Side-chain replacements in a minibinder against a DUF2190 family protein

The starting design was a 79-residue minibinder, modelled with two helices and a loop resting against a DUF2190 family protein from a Kiritimatiellia bacterium. It covered a largely nonpolar, alanine-rich patch formed by target loops and a short stretch of strand.

Target sequence: MDARYVQRGDAIDHTPMADVAAGDIVVLANKVVGVAKLDIKTGELGALALTGVYEVAKATGFAVAAGMEVGWNPTTKQAVAAGTSGSVKLGHAVALAAAGDTLVYVRLCQGLN

Starting design: NNSNSSLSPAYRRMLNRMLEQIFRHIEEEVAAKERKAGRKFSEDEKYRVRMKTAEDFKPGLSERQWRELMRRFRRRYGR

Co-folded model of the target and the binder:
Amino acid sequence: MDARYVQRGDAIDHTPMADVAAGDIVVLANKVVGVAKLDIKTGELGALALTGVYEVAKATGFAVAAGMEVGWNPTTKQAVAAGTSGSVKLGHAVALAAAGDTLVYVRLCQGLN
Amino acid sequence: NNSNSSLSPAYRRMLNRMLEQIFRHIEEEVAAKERKAGRKFSEDEKYRVRMKTAEDFKPGLSERQWRELMRRFRRRYGR
């Protein structure tokens, strides 16, 4: 047997190296993107949500249709066009966001970055 | 023409839905800019607004997706 079901995996355990605020997007090892739903103090066990739809700050200057991949720039703390330098995969837009919009609704999706 | 060996029916349906959403948005943007300006645009002005609006999506599209968007764009609006 190569695998045993444990749980759905909607969230994972996380013990941060610096304080994390509720609503923060956390990037682990440049591959996993999760959202803290509660504050997590440094060194304390908390959880990161790996699924769900979130309203996320968006850089202007690009548009996405529903279903298009969306990137995350952890430096500017904004959703960016997929494949932008310095960004990681965040997920897919669930509704269109125009080039001038400063918010985008994203369903989290885990993948290679 | 599309090659059936390179595209699945499911992928084609998803692509069609995405591109139709983009075209709906392009027309909404033209209408919104006309309302803001208080006048109708010429066909040349509409074409420029449409192209600029389509280009807003380019960074998030693959090269194949962009080429298909532009192919449909020219068929729908171009000469």

In binder helix 1, M18 lay against target M68, I22 against target A65 and H25 against target L96. Binder Q21 touched target A65, A66 and L96 and hydrogen-bonded to the A66 backbone. In helix 2, D56 met target A63 and A99, and F57 spanned target A63, V64, A65 and L96. Binder loop residue L61 touched target M68.

Each candidate was made from the best design so far, called the reference, and compared with it. All structures, and all gains or losses in binding, were computed rather than measured.

The first candidate carried M14F, at a helix 1 position that had no steady target contact. On this prediction, the replacement would make binding stronger, and it entered the reference. F14 rested on target G67. Glycine leaves its backbone exposed, which probably offered a flat surface for the ring.

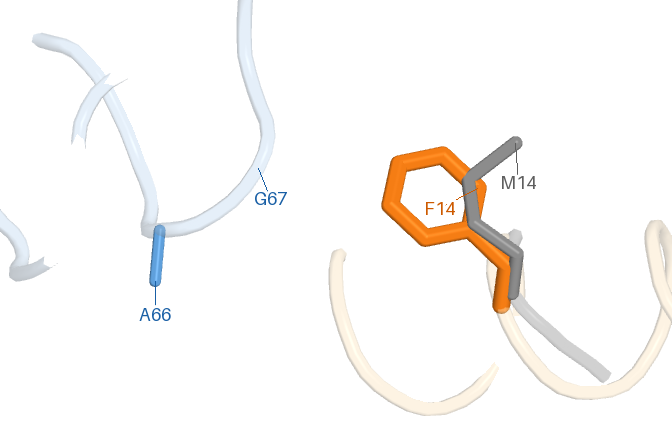
M14F near target A66 and G67, with the old side chain gray, the new one orange and target residues blue. Throughout, dashed lines are the polar contacts of just the one model drawn; some don't hold up in repeat predictions, and the text doesn't count them.

The next candidate combined F14Y, V49I and P59G. Binder F14 had touched target G67, V49 had no stable contact, and P59 grazed target F62, A81 and A82. Given these replacements, the binder was expected to bind worse, and the reference stood. Y14 stayed on target G67 and hydrogen-bonded to its backbone, while binder F57 gained target M68 and binder Q21 lost target L96. Added flexibility from glycine may have outweighed the new bond, but the effects were not separated.

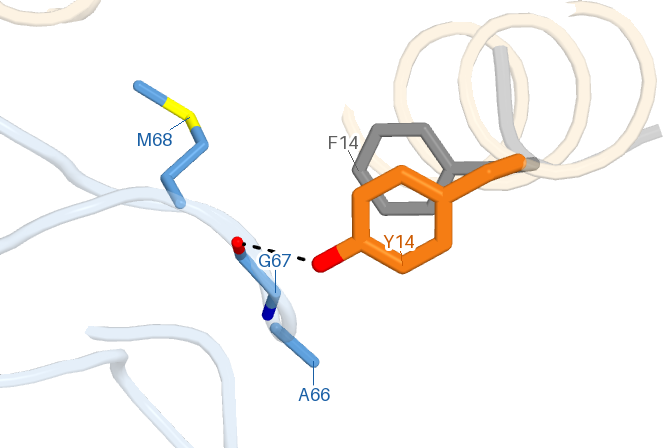
F14Y beside target A66, G67 and M68.

F57Q replaced the helix 2 ring that covered target A63, V64, A65 and L96. It was predicted to hurt binding greatly and was dropped. The binder could no longer be placed with confidence, plausibly because a polar amide was a poor substitute for a broad ring on nonpolar residues.

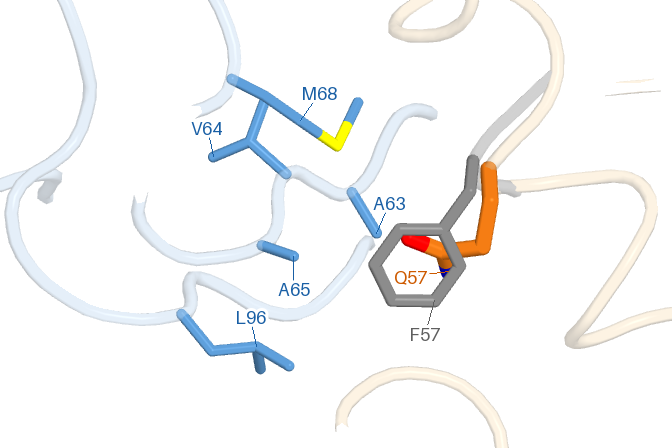
F57Q laid onto the reference pose, with target A63, V64, A65, M68 and L96.

M18R changed the helix 1 methionine lying against target M68. Modelled with the target, this variant appeared to be a much weaker binder and was set aside. No reliable pose emerged. Placing a charge where two methionines had met was a likely cost.

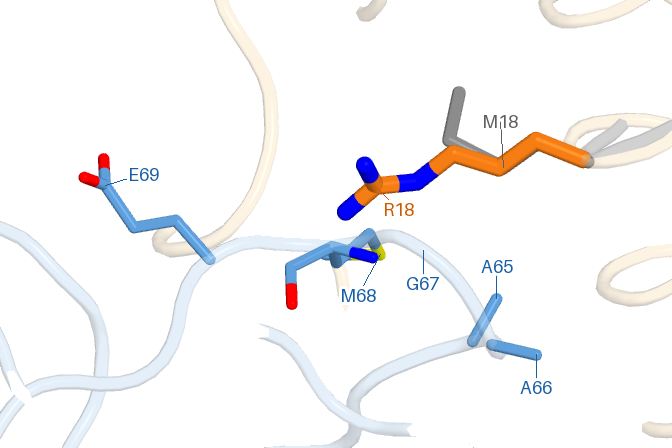
M18R superimposed on the reference pose, near target A65 through E69.

D56A shortened a helix 2 residue that touched target A99 and shared a backbone hydrogen bond with target A63. The computed consequence was improved binding, and A56 joined F14 in the reference. The hydrogen bond, which needed no side chain, survived, although the contact with target A99 disappeared. Removing a carboxylate from nonpolar surroundings may have helped, as may alanine's preference for helices.

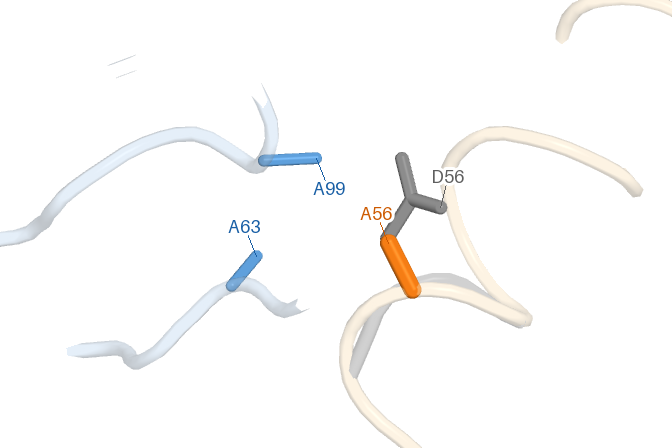
D56A beside target A63 and A99.

Q21M, A56E and F57Y were made together. Binder Q21 and A56 had hydrogen-bonded to target A66 and A63, respectively, and F57 had covered its nonpolar patch. Calculation suggested much poorer binding, and none was kept. M21 retained only target A65, E56 reached target A99, and Y57 exchanged target L96 for M68. Binder I22 also lost target A65, and binder H25 lost a contact it had acquired with target A98. Losing the glutamine's hydrogen bond and restoring a charge were both possible causes.

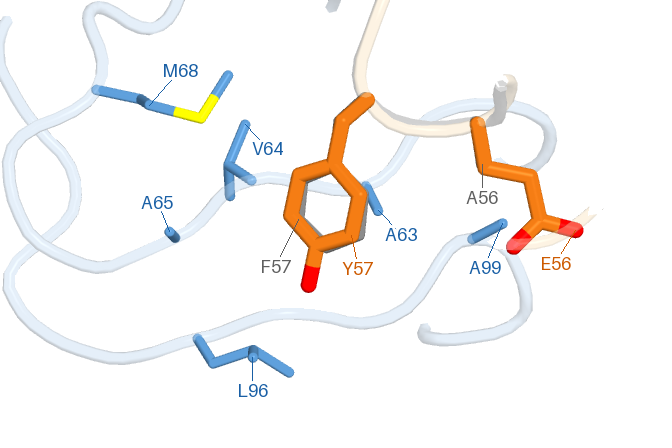
F57Y and A56E among target A63, V64, A65, M68, L96 and A99.

Another candidate joined Q21Y, F57I and L61F, altering the residues on target A65 and A66, the patch around target V64, and target M68, respectively. As predicted, the combination would make binding far weaker, so the reference was unchanged. With no dependable pose, contacts could not show which replacement mattered.

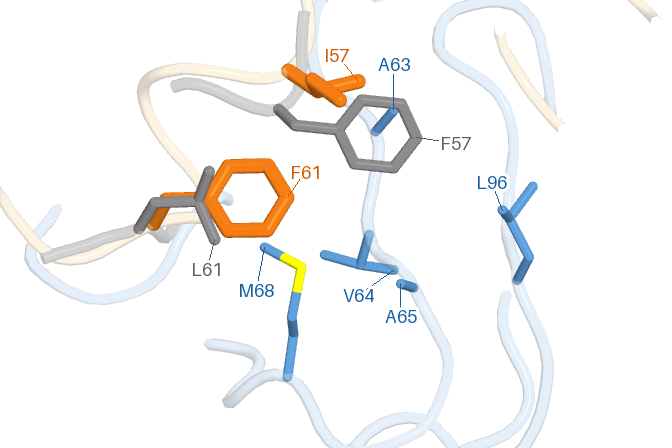
F57I and L61F laid onto the reference pose, with target A63, V64, A65, M68 and L96.

L61R replaced the loop leucine touching target M68. With this replacement, the binder was expected to bind far worse, and leucine stayed. R61 still reached target M68, and binder P59 settled on target F62, but binder I22 left target A65. The charged side chain may have suited the methionine poorly and shifted the packing elsewhere.

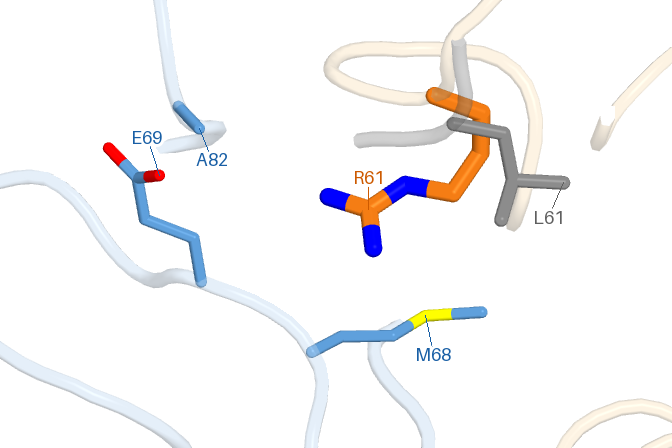
L61R near target M68, E69 and A82.

Q21W exchanged the glutamine that touched target A65 and A66 and bonded to the A66 backbone. It hurt predicted binding severely and was not retained. W21 made no lasting target contact, suggesting that the bulky indole could not reproduce the reach and hydrogen bonding of the slender amide.

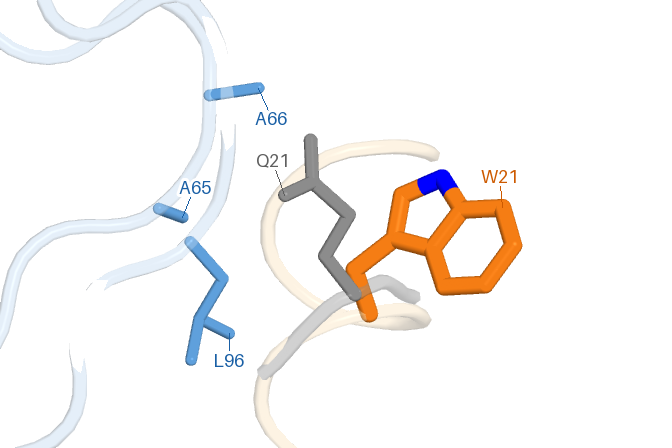
Q21W with target A65, A66 and L96.

Q21L, I22F and H25F together altered the face of helix 1 that met target A65, A66, L96 and A98. The modelled variant seemed a far weaker binder and was discarded. Its placement was uncertain, leaving the cause unresolved, although leucine could not have supplied the glutamine's side-chain hydrogen bond.

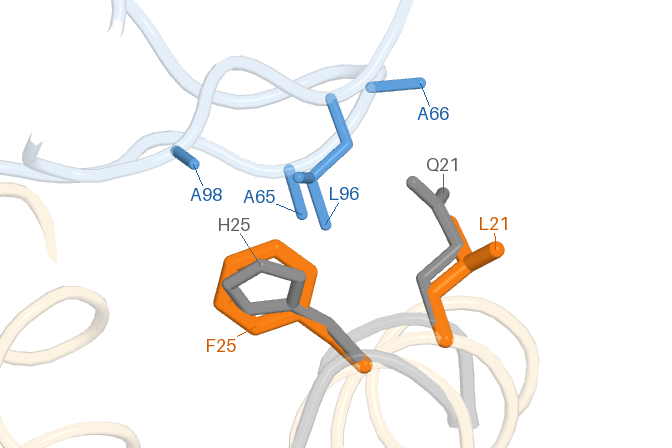
Q21L and H25F superimposed on the reference pose, beside target A65, A66, L96 and A98.

I22S replaced the helix 1 isoleucine resting on target A65. The consequence was a large fall in computed binding, and isoleucine remained. S22 only brushed that alanine, probably being too short and polar to cover its methyl group.

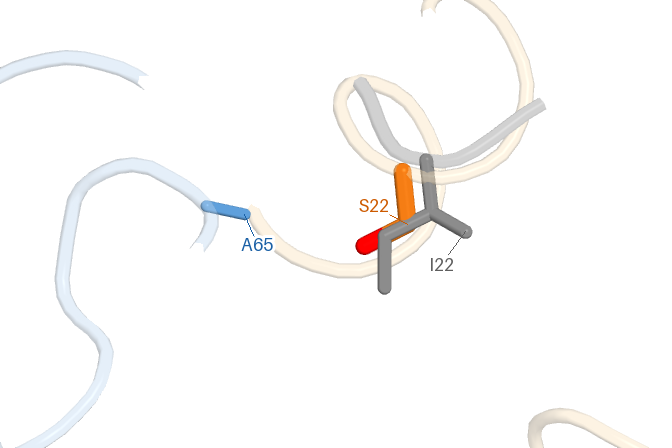
I22S next to target A65.

F57I was then made alone, at the ring spanning target A63, V64, A65 and L96. Modelling suggested far poorer binding, and the reference held. No trustworthy pose was found. Since isoleucine is also nonpolar, the site appeared to depend on the ring's size and shape as well as its hydrophobicity.

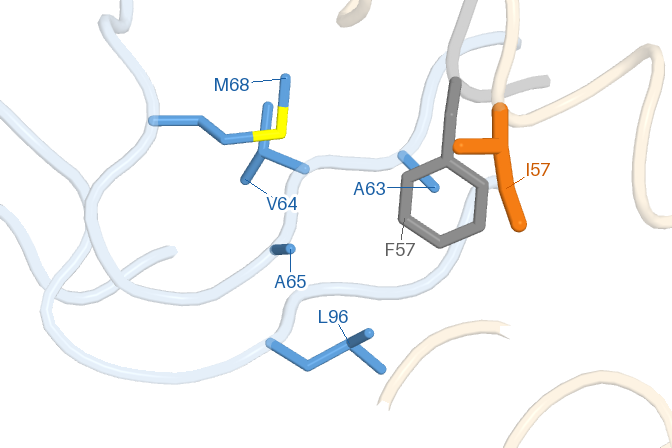
F57I with target A63, V64, A65, M68 and L96.

I22F, F57Y and L61F enlarged the residues on target A65, the patch around target V64, and target M68, respectively. On this prediction, they would make binding much weaker, and none was carried forward. The candidate lacked a credible pose, so crowding by the larger side chains remained only a conjecture.

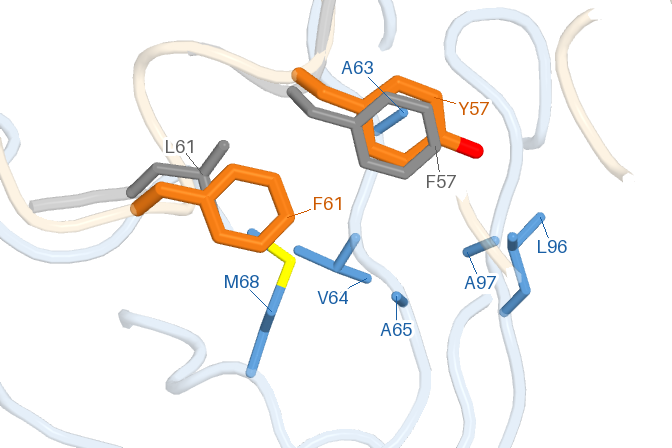
F57Y and L61F laid onto the reference pose, near target A63, V64, A65, M68, L96 and A97.

A10S and Y11E, at helix 1 positions without steady target contacts, were combined with L61M, at the leucine touching target M68. Given these replacements, the binder was expected to bind better, and all three entered the reference. S10 and E11 formed no stable contacts, and M61 only grazed target M68. The contacts did not explain the gain, and no single replacement could be credited.

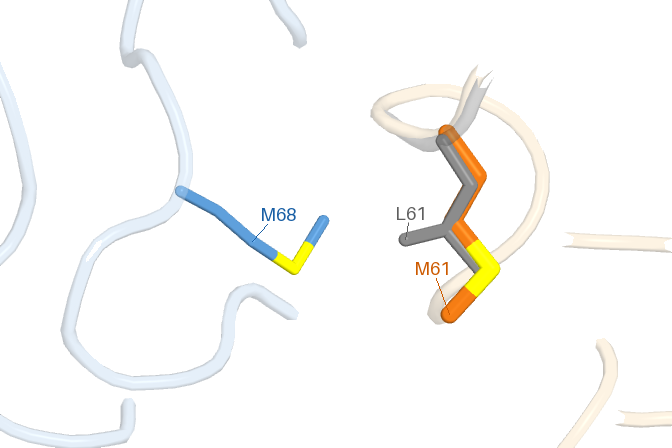
L61M beside target M68.

I22K placed lysine where isoleucine had met target A65. It was predicted to hurt binding greatly and was rejected. The binder adopted a different pose in which K22 had no consistent target contact. As with serine, the loss of nonpolar cover over the alanine was a likely reason.

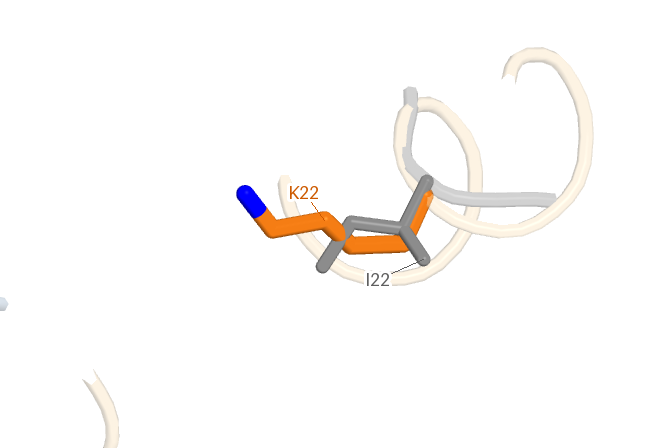
I22K with the earlier binder laid onto the new pose and no target residue near enough to be drawn.

M18W enlarged the helix 1 residue lying on target M68. In the modelled complex, this variant appeared to be a weaker binder, and methionine was kept. W18 touched target G67 and M68, while binder F14 lost G67, so the indole may have displaced its neighbor. The predicted loss was smaller than with arginine, consistent with a preference for nonpolar side chains here.

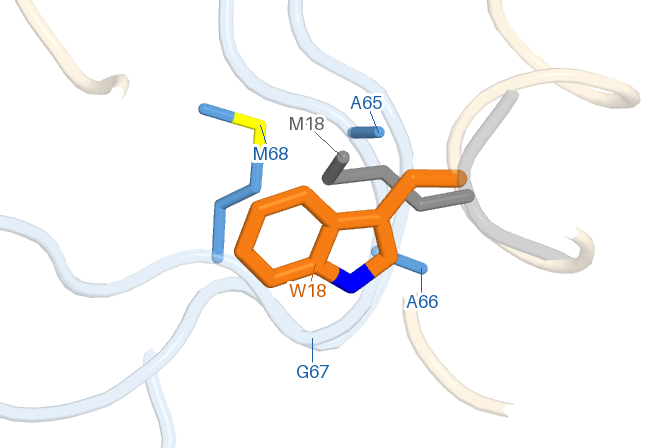
M18W near target A65, A66, G67 and M68.

The best design overall carried A10S, Y11E, M14F, D56A and L61M. It was predicted to bind far better than the starting design, and its interface was modelled with confidence.

Final design: NNSNSSLSPSERRFLNRMLEQIFRHIEEEVAAKERKAGRKFSEDEKYRVRMKTAEAFKPGMSERQWRELMRRFRRRYGR

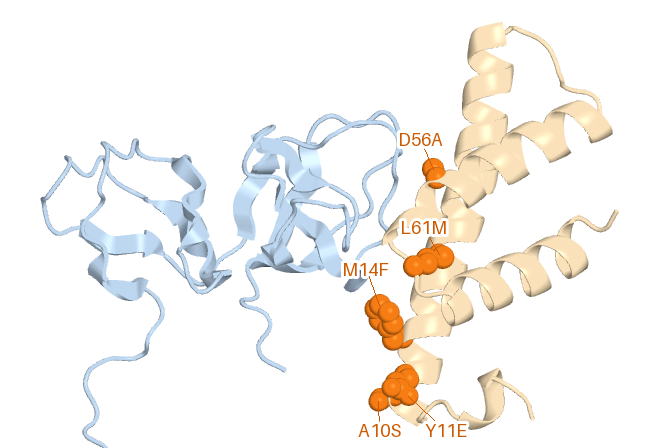
The whole final complex, with the target pale blue, the binder pale orange and side chains that differ from the start as orange spheres.

For this target, the predictions favored closely fitted nonpolar side chains together with hydrogen bonds to the target backbone. On the binder, that meant phenylalanine at 57 over target A63, V64, A65 and L96, isoleucine at 22 on target A65, and glutamine at 21 bonding to target A66. They also favored a flexible methionine at 18 against target M68, phenylalanine at 14 over target G67, and a small, uncharged alanine at 56, whose backbone bonded to target A63. Binder H25 covered target L96 and A98 but was never varied alone. The predictions argued against positive charge at binder positions 18, 22 and 61, a small polar residue at 22, tryptophan at 18 or 21, and removal of the ring at 57.